# Side-chain replacements in a minibinder against a tetratricopeptide repeat protein

The starting design was a 76-residue minibinder of three helices, modelled against a tetratricopeptide repeat protein from Nostocales, possibly a single domain of it.

Starting design: SLEEAELNMSDEEFDAFMEKVDAVLEELIKIAEKALAEAEKSDPLEAKRARARLLQSQGAHAMMQMLMAQFRLQNQ

Target: MGNAYLYQGQYQQAIDFHHQSLEISREIGDRNSEAIAWFNLGLSLENLNRESDALGAYRNARELYQAMGLDADVLDCNNAIERLSQPKTPVVSRRGFWGWLRRLWRSVCSWFRR

The two are predicted to dock like this:
Amino acid sequence: MGNAYLYQGQYQQAIDFHHQSLEISREIGDRNSEAIAWFNLGLSLENLNRESDALGAYRNARELYQAMGLDADVLDCNNAIERLSQPKTPVVSRRGFWGWLRRLWRSVCSWFRR
Amino acid sequence: SLEEAELNMSDEEFDAFMEKVDAVLEELIKIAEKALAEAEKSDPLEAKRARARLLQSQGAHAMMQMLMAQFRLQNQ
């Protein structure tokens, strides 16, 4: 009971932040930031059982990662899309966590590039 | 690789690593807040970039809290 409530609030908060970041990222043309926002929206929407919206978000992220040639991130998008077709456990694996961290780190490093 | 390191971590080691990532995210939020405040005084394009970075850091921190809660529940 309490854990489910906490998860729901945190997912909604993440959606709000990533949606705002998505809008700015699209405005300034930052494809990497946009793809990260789409993927994280997908994760949050999936965990709120909004599977149709999550599917759209993951597909948008995949399209951007494909255009950028980031094959590992495309694979993660494909795995997320496939996961939505299973009745189930909407659980990020430890391997999925490392993919998430890789994407975050790539974004942070780009903040300091010239 | 980080994936190879993850495969060898105990539950306790992984939890400690997640705490470190969470602390880094809290510091990134502070850095992004300062950068936004400075950019807002002088450079509208840099202010937009700084706000996107702040929002991304805040969203990542919320996601990290969710992931930590998820993994801790799984380890019970």

Binder helices 1 and 2 lay along the target segment from Arg94 to Val108, offering acidic side chains to its arginines and nonpolar ones to its aromatic and aliphatic residues. The long helix 3 ran from target Glu27 and Ile28 to target Tyr7 and Val92, contacting target Trp100 on the way. All structures and effects described here were computed rather than measured, each effect by comparing how predicted interfaces scored. Every variant was judged against the reference, the best design up to that point.

## The middle of helix 3 and the Arg94 site of the target

The first variant carried isoleucine in place of Met66, a helix 3 residue that rested against target Tyr11. It ranked about level with the starting design. Isoleucine kept that contact and added target Gln10, suggesting that one nonpolar side chain of this size served as well as another.

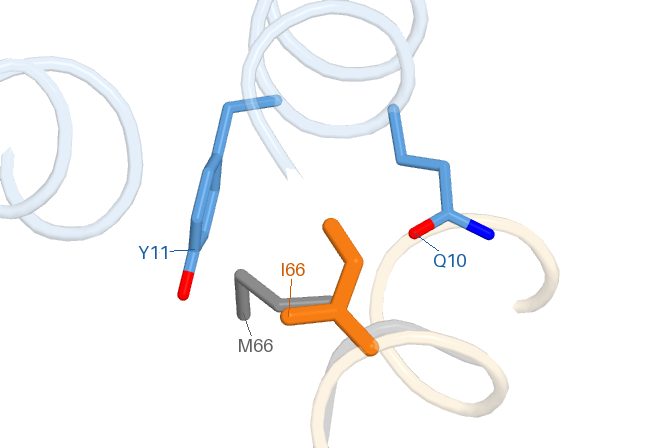
Isoleucine (orange) in place of binder Met66 (gray), with target Gln10 and Tyr11 (blue). In every panel, a dashed line is a polar contact in that particular model; a bond that most other predictions lack is treated as absent in the text.

In helix 2, tryptophan was tried in place of Phe14, which touched target Arg94, Phe97 and Trp98. Predicted binding was essentially unchanged. The larger ring stayed against Arg94 and Phe97 but lost Trp98, so its extra surface apparently found no use.

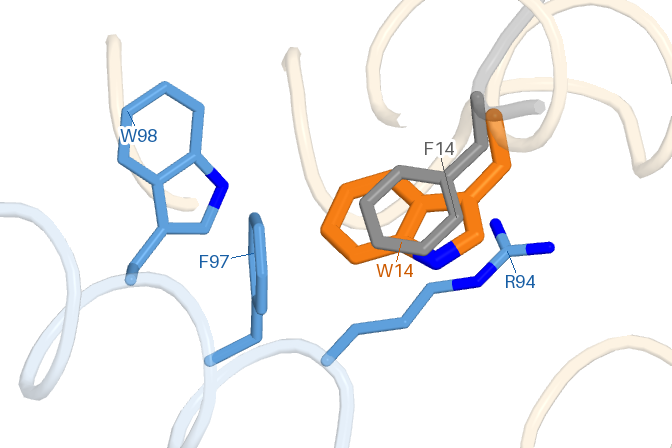
Tryptophan in place of binder Phe14, with target Arg94, Phe97 and Trp98.

Isoleucine in place of Glu6 altered a helix 1 residue lying against target Arg94 and Trp98. This replacement was predicted to improve binding, and the variant became the reference. Ile6 retained both contacts and gained a backbone hydrogen bond to Arg94. A nonpolar side chain probably suited the tryptophan ring and the aliphatic stem of the arginine better than a carboxylate did, although contacts also shifted elsewhere.

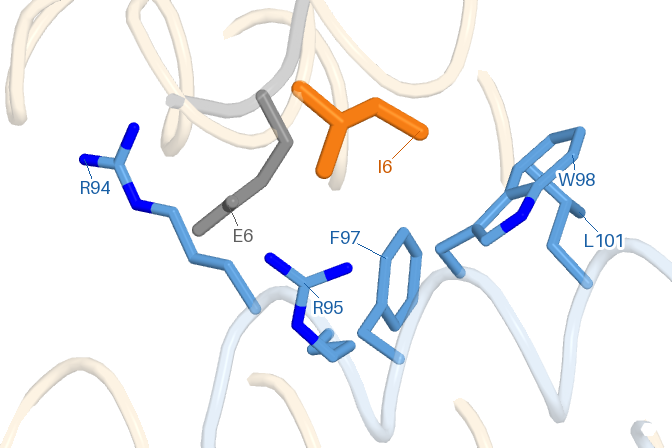
Isoleucine in place of binder Glu6, with target Arg94, Arg95, Phe97 and Trp98.

The next variant had phenylalanine in place of Met63, which sat among target Ala14, Leu43 and Trp100. It came out behind in the prediction. The ring kept Leu43 and Trp100 but exchanged Ala14 for target Tyr11, and binder Ala60 parted from target Leu104. Flexible methionine may have fitted this space between target helices more easily than a rigid ring.

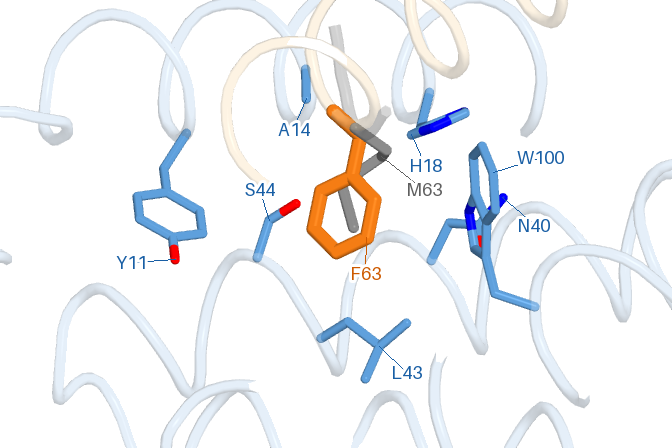
Phenylalanine in place of binder Met63, with target Tyr11, Ala14, Leu43 and Trp100.

One helical turn away, lysine was put in place of Gly59, whose backbone formed a hydrogen bond with target His18. The variant was inferior by the score. Lysine lay against target Phe17 and His18 without that bond, while binder Arg51 and Leu55 lost target Ile24 and Ser21, respectively. A long, charged side chain likely obstructed the close approach of helix 3.

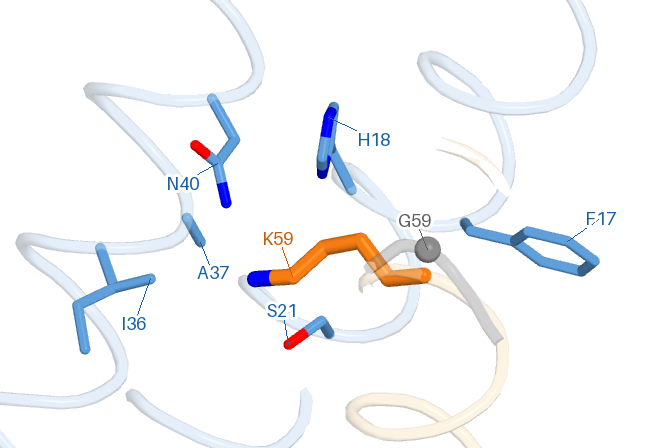
Lysine in place of binder Gly59, with target Phe17, His18 and Ser21.

## The binder's terminal regions

Near the C terminus, tryptophan stood in place of Leu73, a neighbor of target Tyr7. The ranking hardly moved. Tryptophan made no lasting contact with the target, which implied that the leucine contact contributed little in this reference.

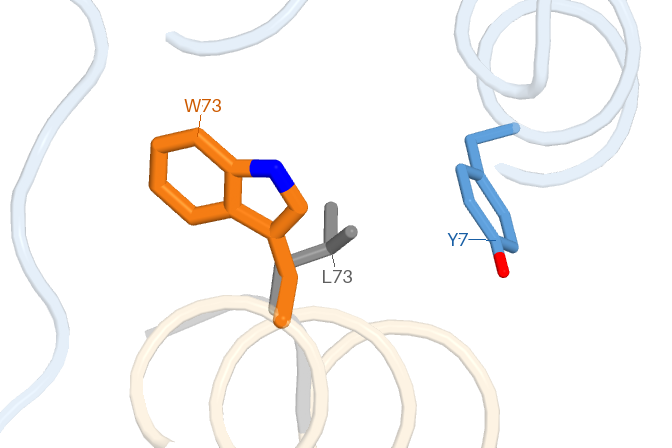
Tryptophan in place of binder Leu73, with target Tyr7.

Phenylalanine was then tested in place of Gln74, which was hydrogen-bonded to the backbone of target Val92. The replacement was predicted to destabilize the complex. The ring could not supply that bond and found no stable partner, so this target loop seemed to call for a polar group able to pair with its main chain.

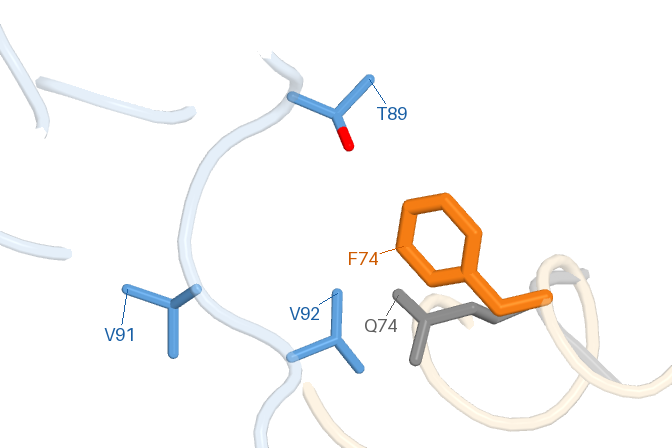
Phenylalanine in place of binder Gln74, with target Thr89, Val91 and Val92.

In the loop after helix 1, tryptophan went in place of Met9, which made a backbone hydrogen bond to target Arg94. The two designs scored alike. The bond persisted, as might be expected of an interaction that did not involve the binder's side chain.

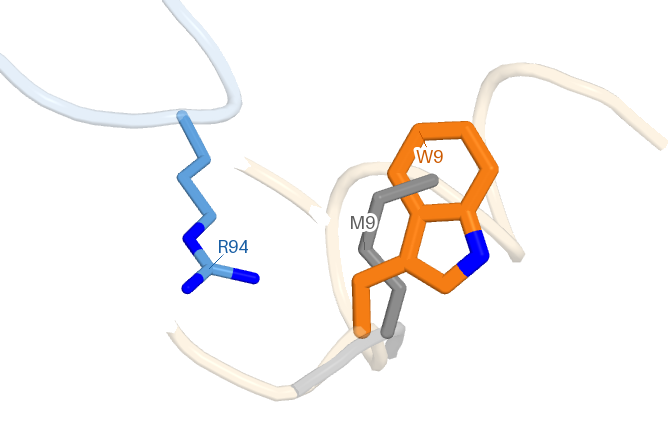
Tryptophan in place of binder Met9, with target Arg94.

Another variant had leucine in place of Glu3, which formed a salt bridge with target Arg95 and leaned on target Trp98. No appreciable effect on binding was predicted. Leucine kept only the Trp98 contact. The salt bridge may have been worth little, as is common for ion pairs near the edge of an interface.

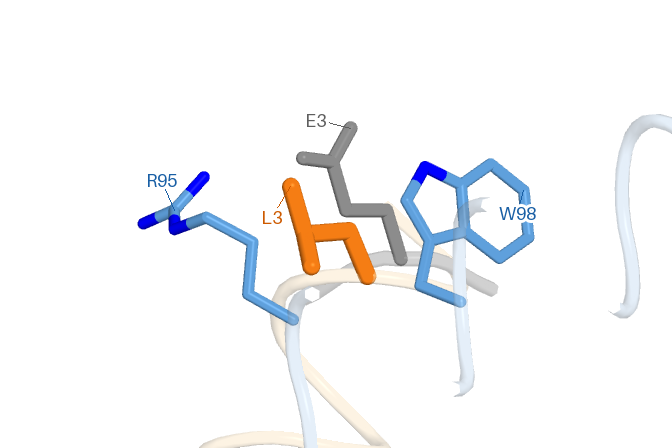
Leucine in place of binder Glu3, with target Arg95 and Trp98.

Glutamine in place of Glu3 set an uncharged residue of similar shape beside the same two target partners. This variant also ranked with the reference. It held Trp98 without the salt bridge, supporting the view that the charge was dispensable.

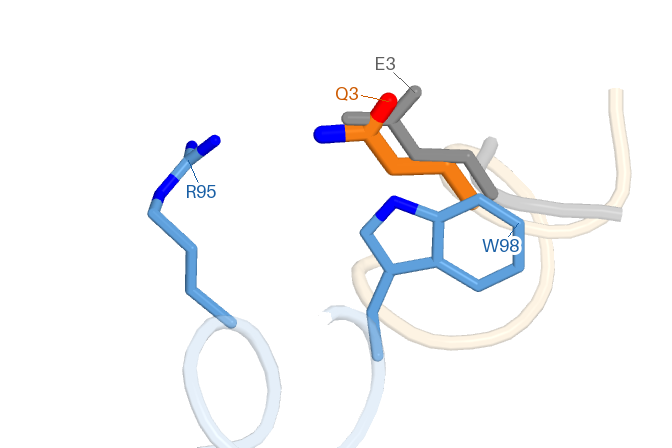
Glutamine in place of binder Glu3, with target Arg95 and Trp98.

## Helix 3 and the target's aromatic residues

Methionine was introduced in place of Arg53, which lay against target Trp111. The variant came out neither ahead nor behind. Methionine reached both Trp111 and target Phe112, but binder Ile6 and Gln70 lost hydrogen bonds, and the gains and losses may have cancelled.

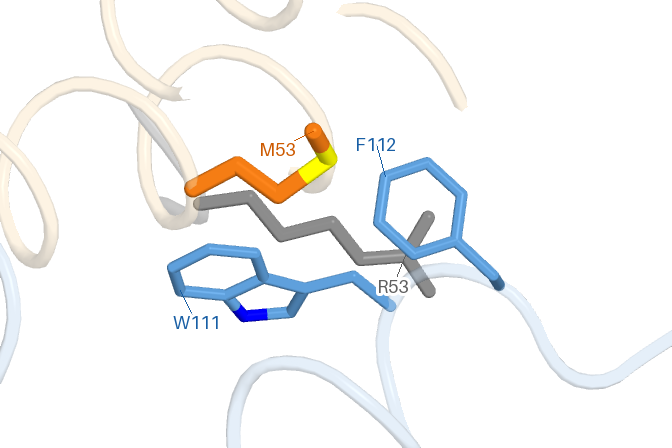
Methionine in place of binder Arg53, with target Trp111 and Phe112.

Phenylalanine in place of Leu55 enlarged a side chain that touched target Gln20 and Ser21. Predicted binding stayed much the same. The ring additionally covered target Phe17 and Ile24, and binder Ala52 gained a backbone hydrogen bond to Ser21. The contacts did not explain why this brought no advantage.

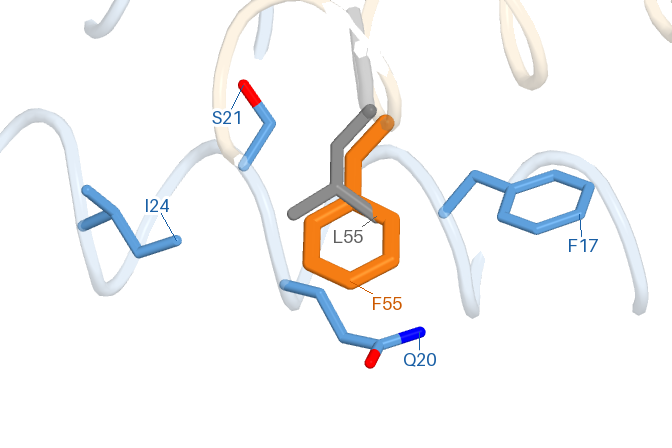
Phenylalanine in place of binder Leu55, with target Phe17, Gln20, Ser21 and Ile24.

Farther along the helix, glutamine was put in place of Leu67, then in contact with target Phe97 and Trp100. The variant ranked better and became the reference, carrying Ile6 with it. Gln67 touched target Val92 and Phe97, and binder Phe14 and Met18 gained contacts with those residues, respectively. The benefit may have come from a closer fit around the Val92 loop, since the glutamine showed no new hydrogen bond to the target.

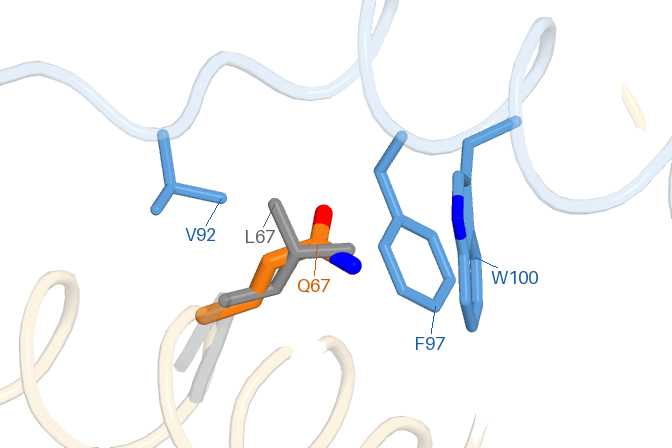
Glutamine in place of binder Leu67, with target Val92, Phe97 and Trp100.

Back in helix 1, tyrosine was tried in place of Glu3, still paired with target Arg95 and touching target Trp98. This was predicted to impair binding. Tyrosine lay against both, but binder Leu7 lost Arg95 and binder Ser10 lost a backbone hydrogen bond to target Arg94. Because leucine and glutamine had been tolerated, albeit in the previous reference, disturbance by the bulky ring was a likelier cause than the missing charge.

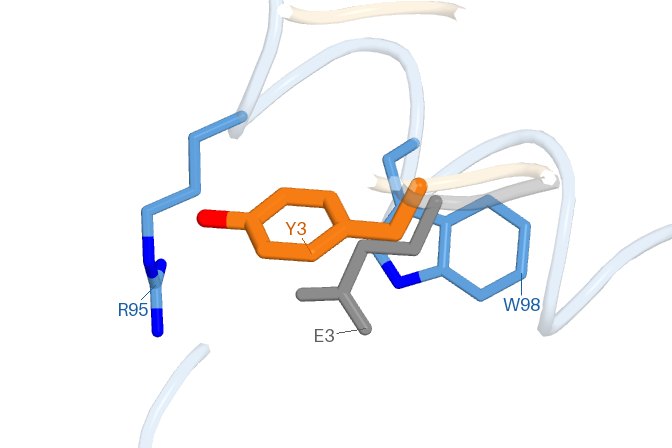
Tyrosine in place of binder Glu3, with target Arg95 and Trp98.

Tryptophan in place of Gln67 changed the residue facing target Val92 and Phe97. By the score it was equivalent, and glutamine was retained. Tryptophan kept both contacts and added target Gly96 and Trp100. Such different side chains shared an ability to reach Val92, which may have mattered more than size or polarity.

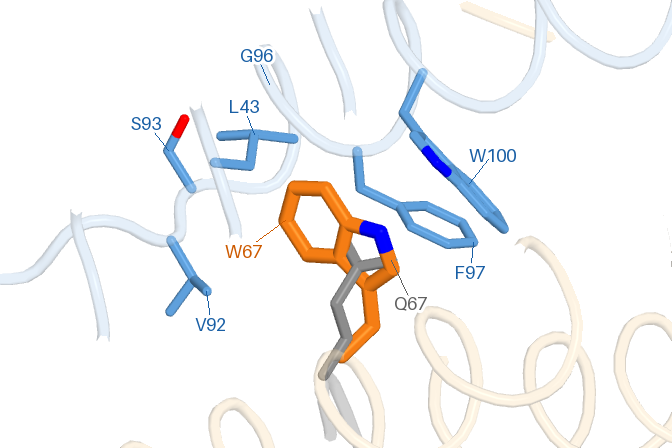
Tryptophan in place of binder Gln67, with target Val92, Gly96, Phe97 and Trp100.

The adjacent position received glycine in place of Met66, whose side chain now rested on target Gln10 and Tyr11. The variant came out far ahead in the prediction and became the reference, with Ile6 and Gln67 retained. Gly66 formed backbone hydrogen bonds to both target residues, and at the other end of the helix binder Arg49 gained a salt bridge with target Asp30. Removing the side chain probably let the main chain approach closely enough to outweigh glycine's usual cost in a helix. That would also explain why isoleucine, which preserved the bulk, had made no difference.

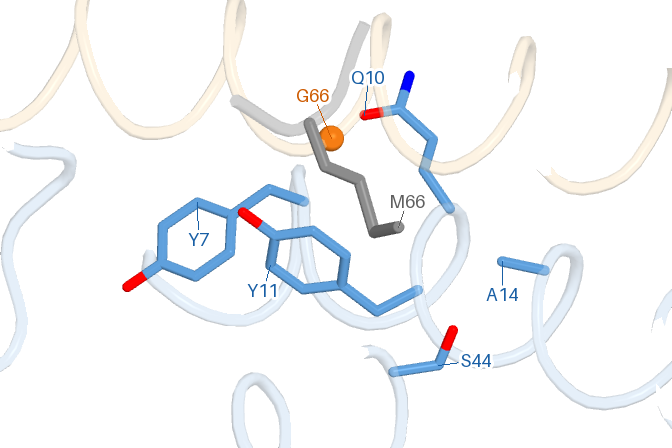
Glycine in place of binder Met66, with target Tyr7, Gln10, Tyr11 and Ala14.

## Helix 2 and the beginning of helix 3

Serine was tested in place of Asp11, a salt-bridge partner of target Arg94. The predicted stability of the complex was about the same. Serine only grazed the arginine, suggesting that this ion pair, like the one at binder position 3, was not essential.

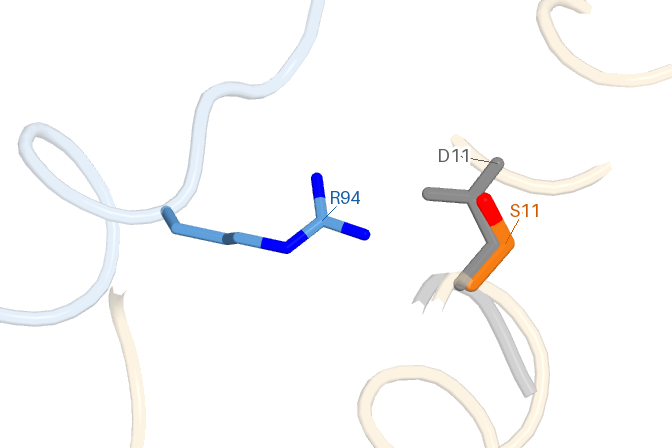
Serine in place of binder Asp11, with target Arg94.

With methionine in place of Leu25, a longer side chain occupied the position against target Leu104. The variant ranked on a par with the reference. Methionine kept Leu104 and extended to target Trp100, so either nonpolar residue appeared adequate for this surface.

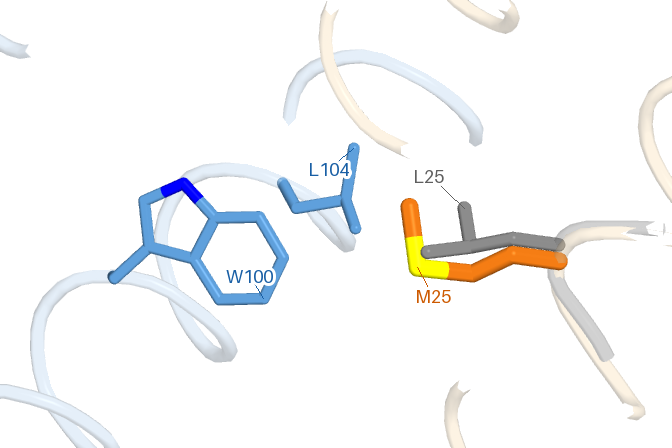
Methionine in place of binder Leu25, with target Trp100 and Leu104.

Arginine was put in place of Lys48, which touched target Glu27 and Ile28 and formed a salt bridge with the former. The prediction favored neither design. Arginine preserved the bridge and the Ile28 contact and reached target Ile24, consistent with the two basic residues being interchangeable here.

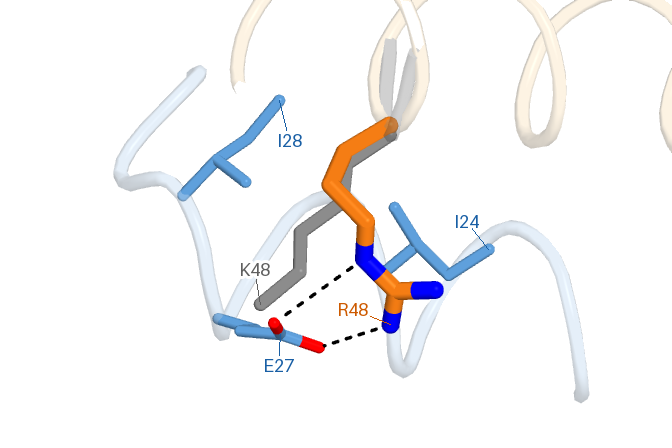
Arginine in place of binder Lys48, with target Ile24, Glu27 and Ile28.

## The interface as a whole

The best design combined isoleucine in place of Glu6, glycine in place of Met66 and glutamine in place of Leu67. It ranked far better than the starting design, and its interface was predicted with confidence.

Final design: SLEEAILNMSDEEFDAFMEKVDAVLEELIKIAEKALAEAEKSDPLEAKRARARLLQSQGAHAMMQGQMAQFRLQNQ

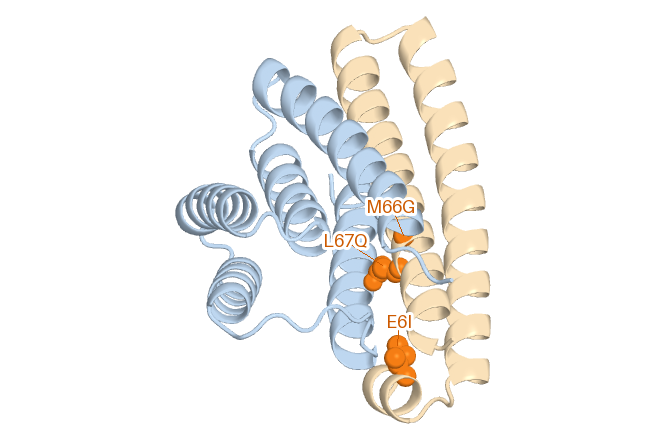
The final complex, with the target in pale blue, the binder in pale orange and the side chains that differ from the start as orange spheres.

Above all, the predictions favored a close approach of helix 3 to the target's N-terminal helices. Glycine was preferred at binder position 66, opposite target Gln10 and Tyr11, and at position 59, near target His18. Around these, the predictions favored flexible methionine at 63, glutamine or tryptophan at 67 to reach target Val92, and a hydrogen-bonding side chain at 74. Along the target's aromatic stretch, they favored nonpolar isoleucine at binder position 6 against target Trp98, and accepted either aromatic residue tried at 14 and either nonpolar residue tried at 25.

The choices to avoid, by the same predictions, were bulk at binder position 66, lysine at 59, glutamate at 6, leucine at 67, and aromatic rings at 3, 63 and 74. The salt bridges from binder positions 3 and 11 could each be given up singly, and added contacts at 53 or 55 brought no predicted gain in binding.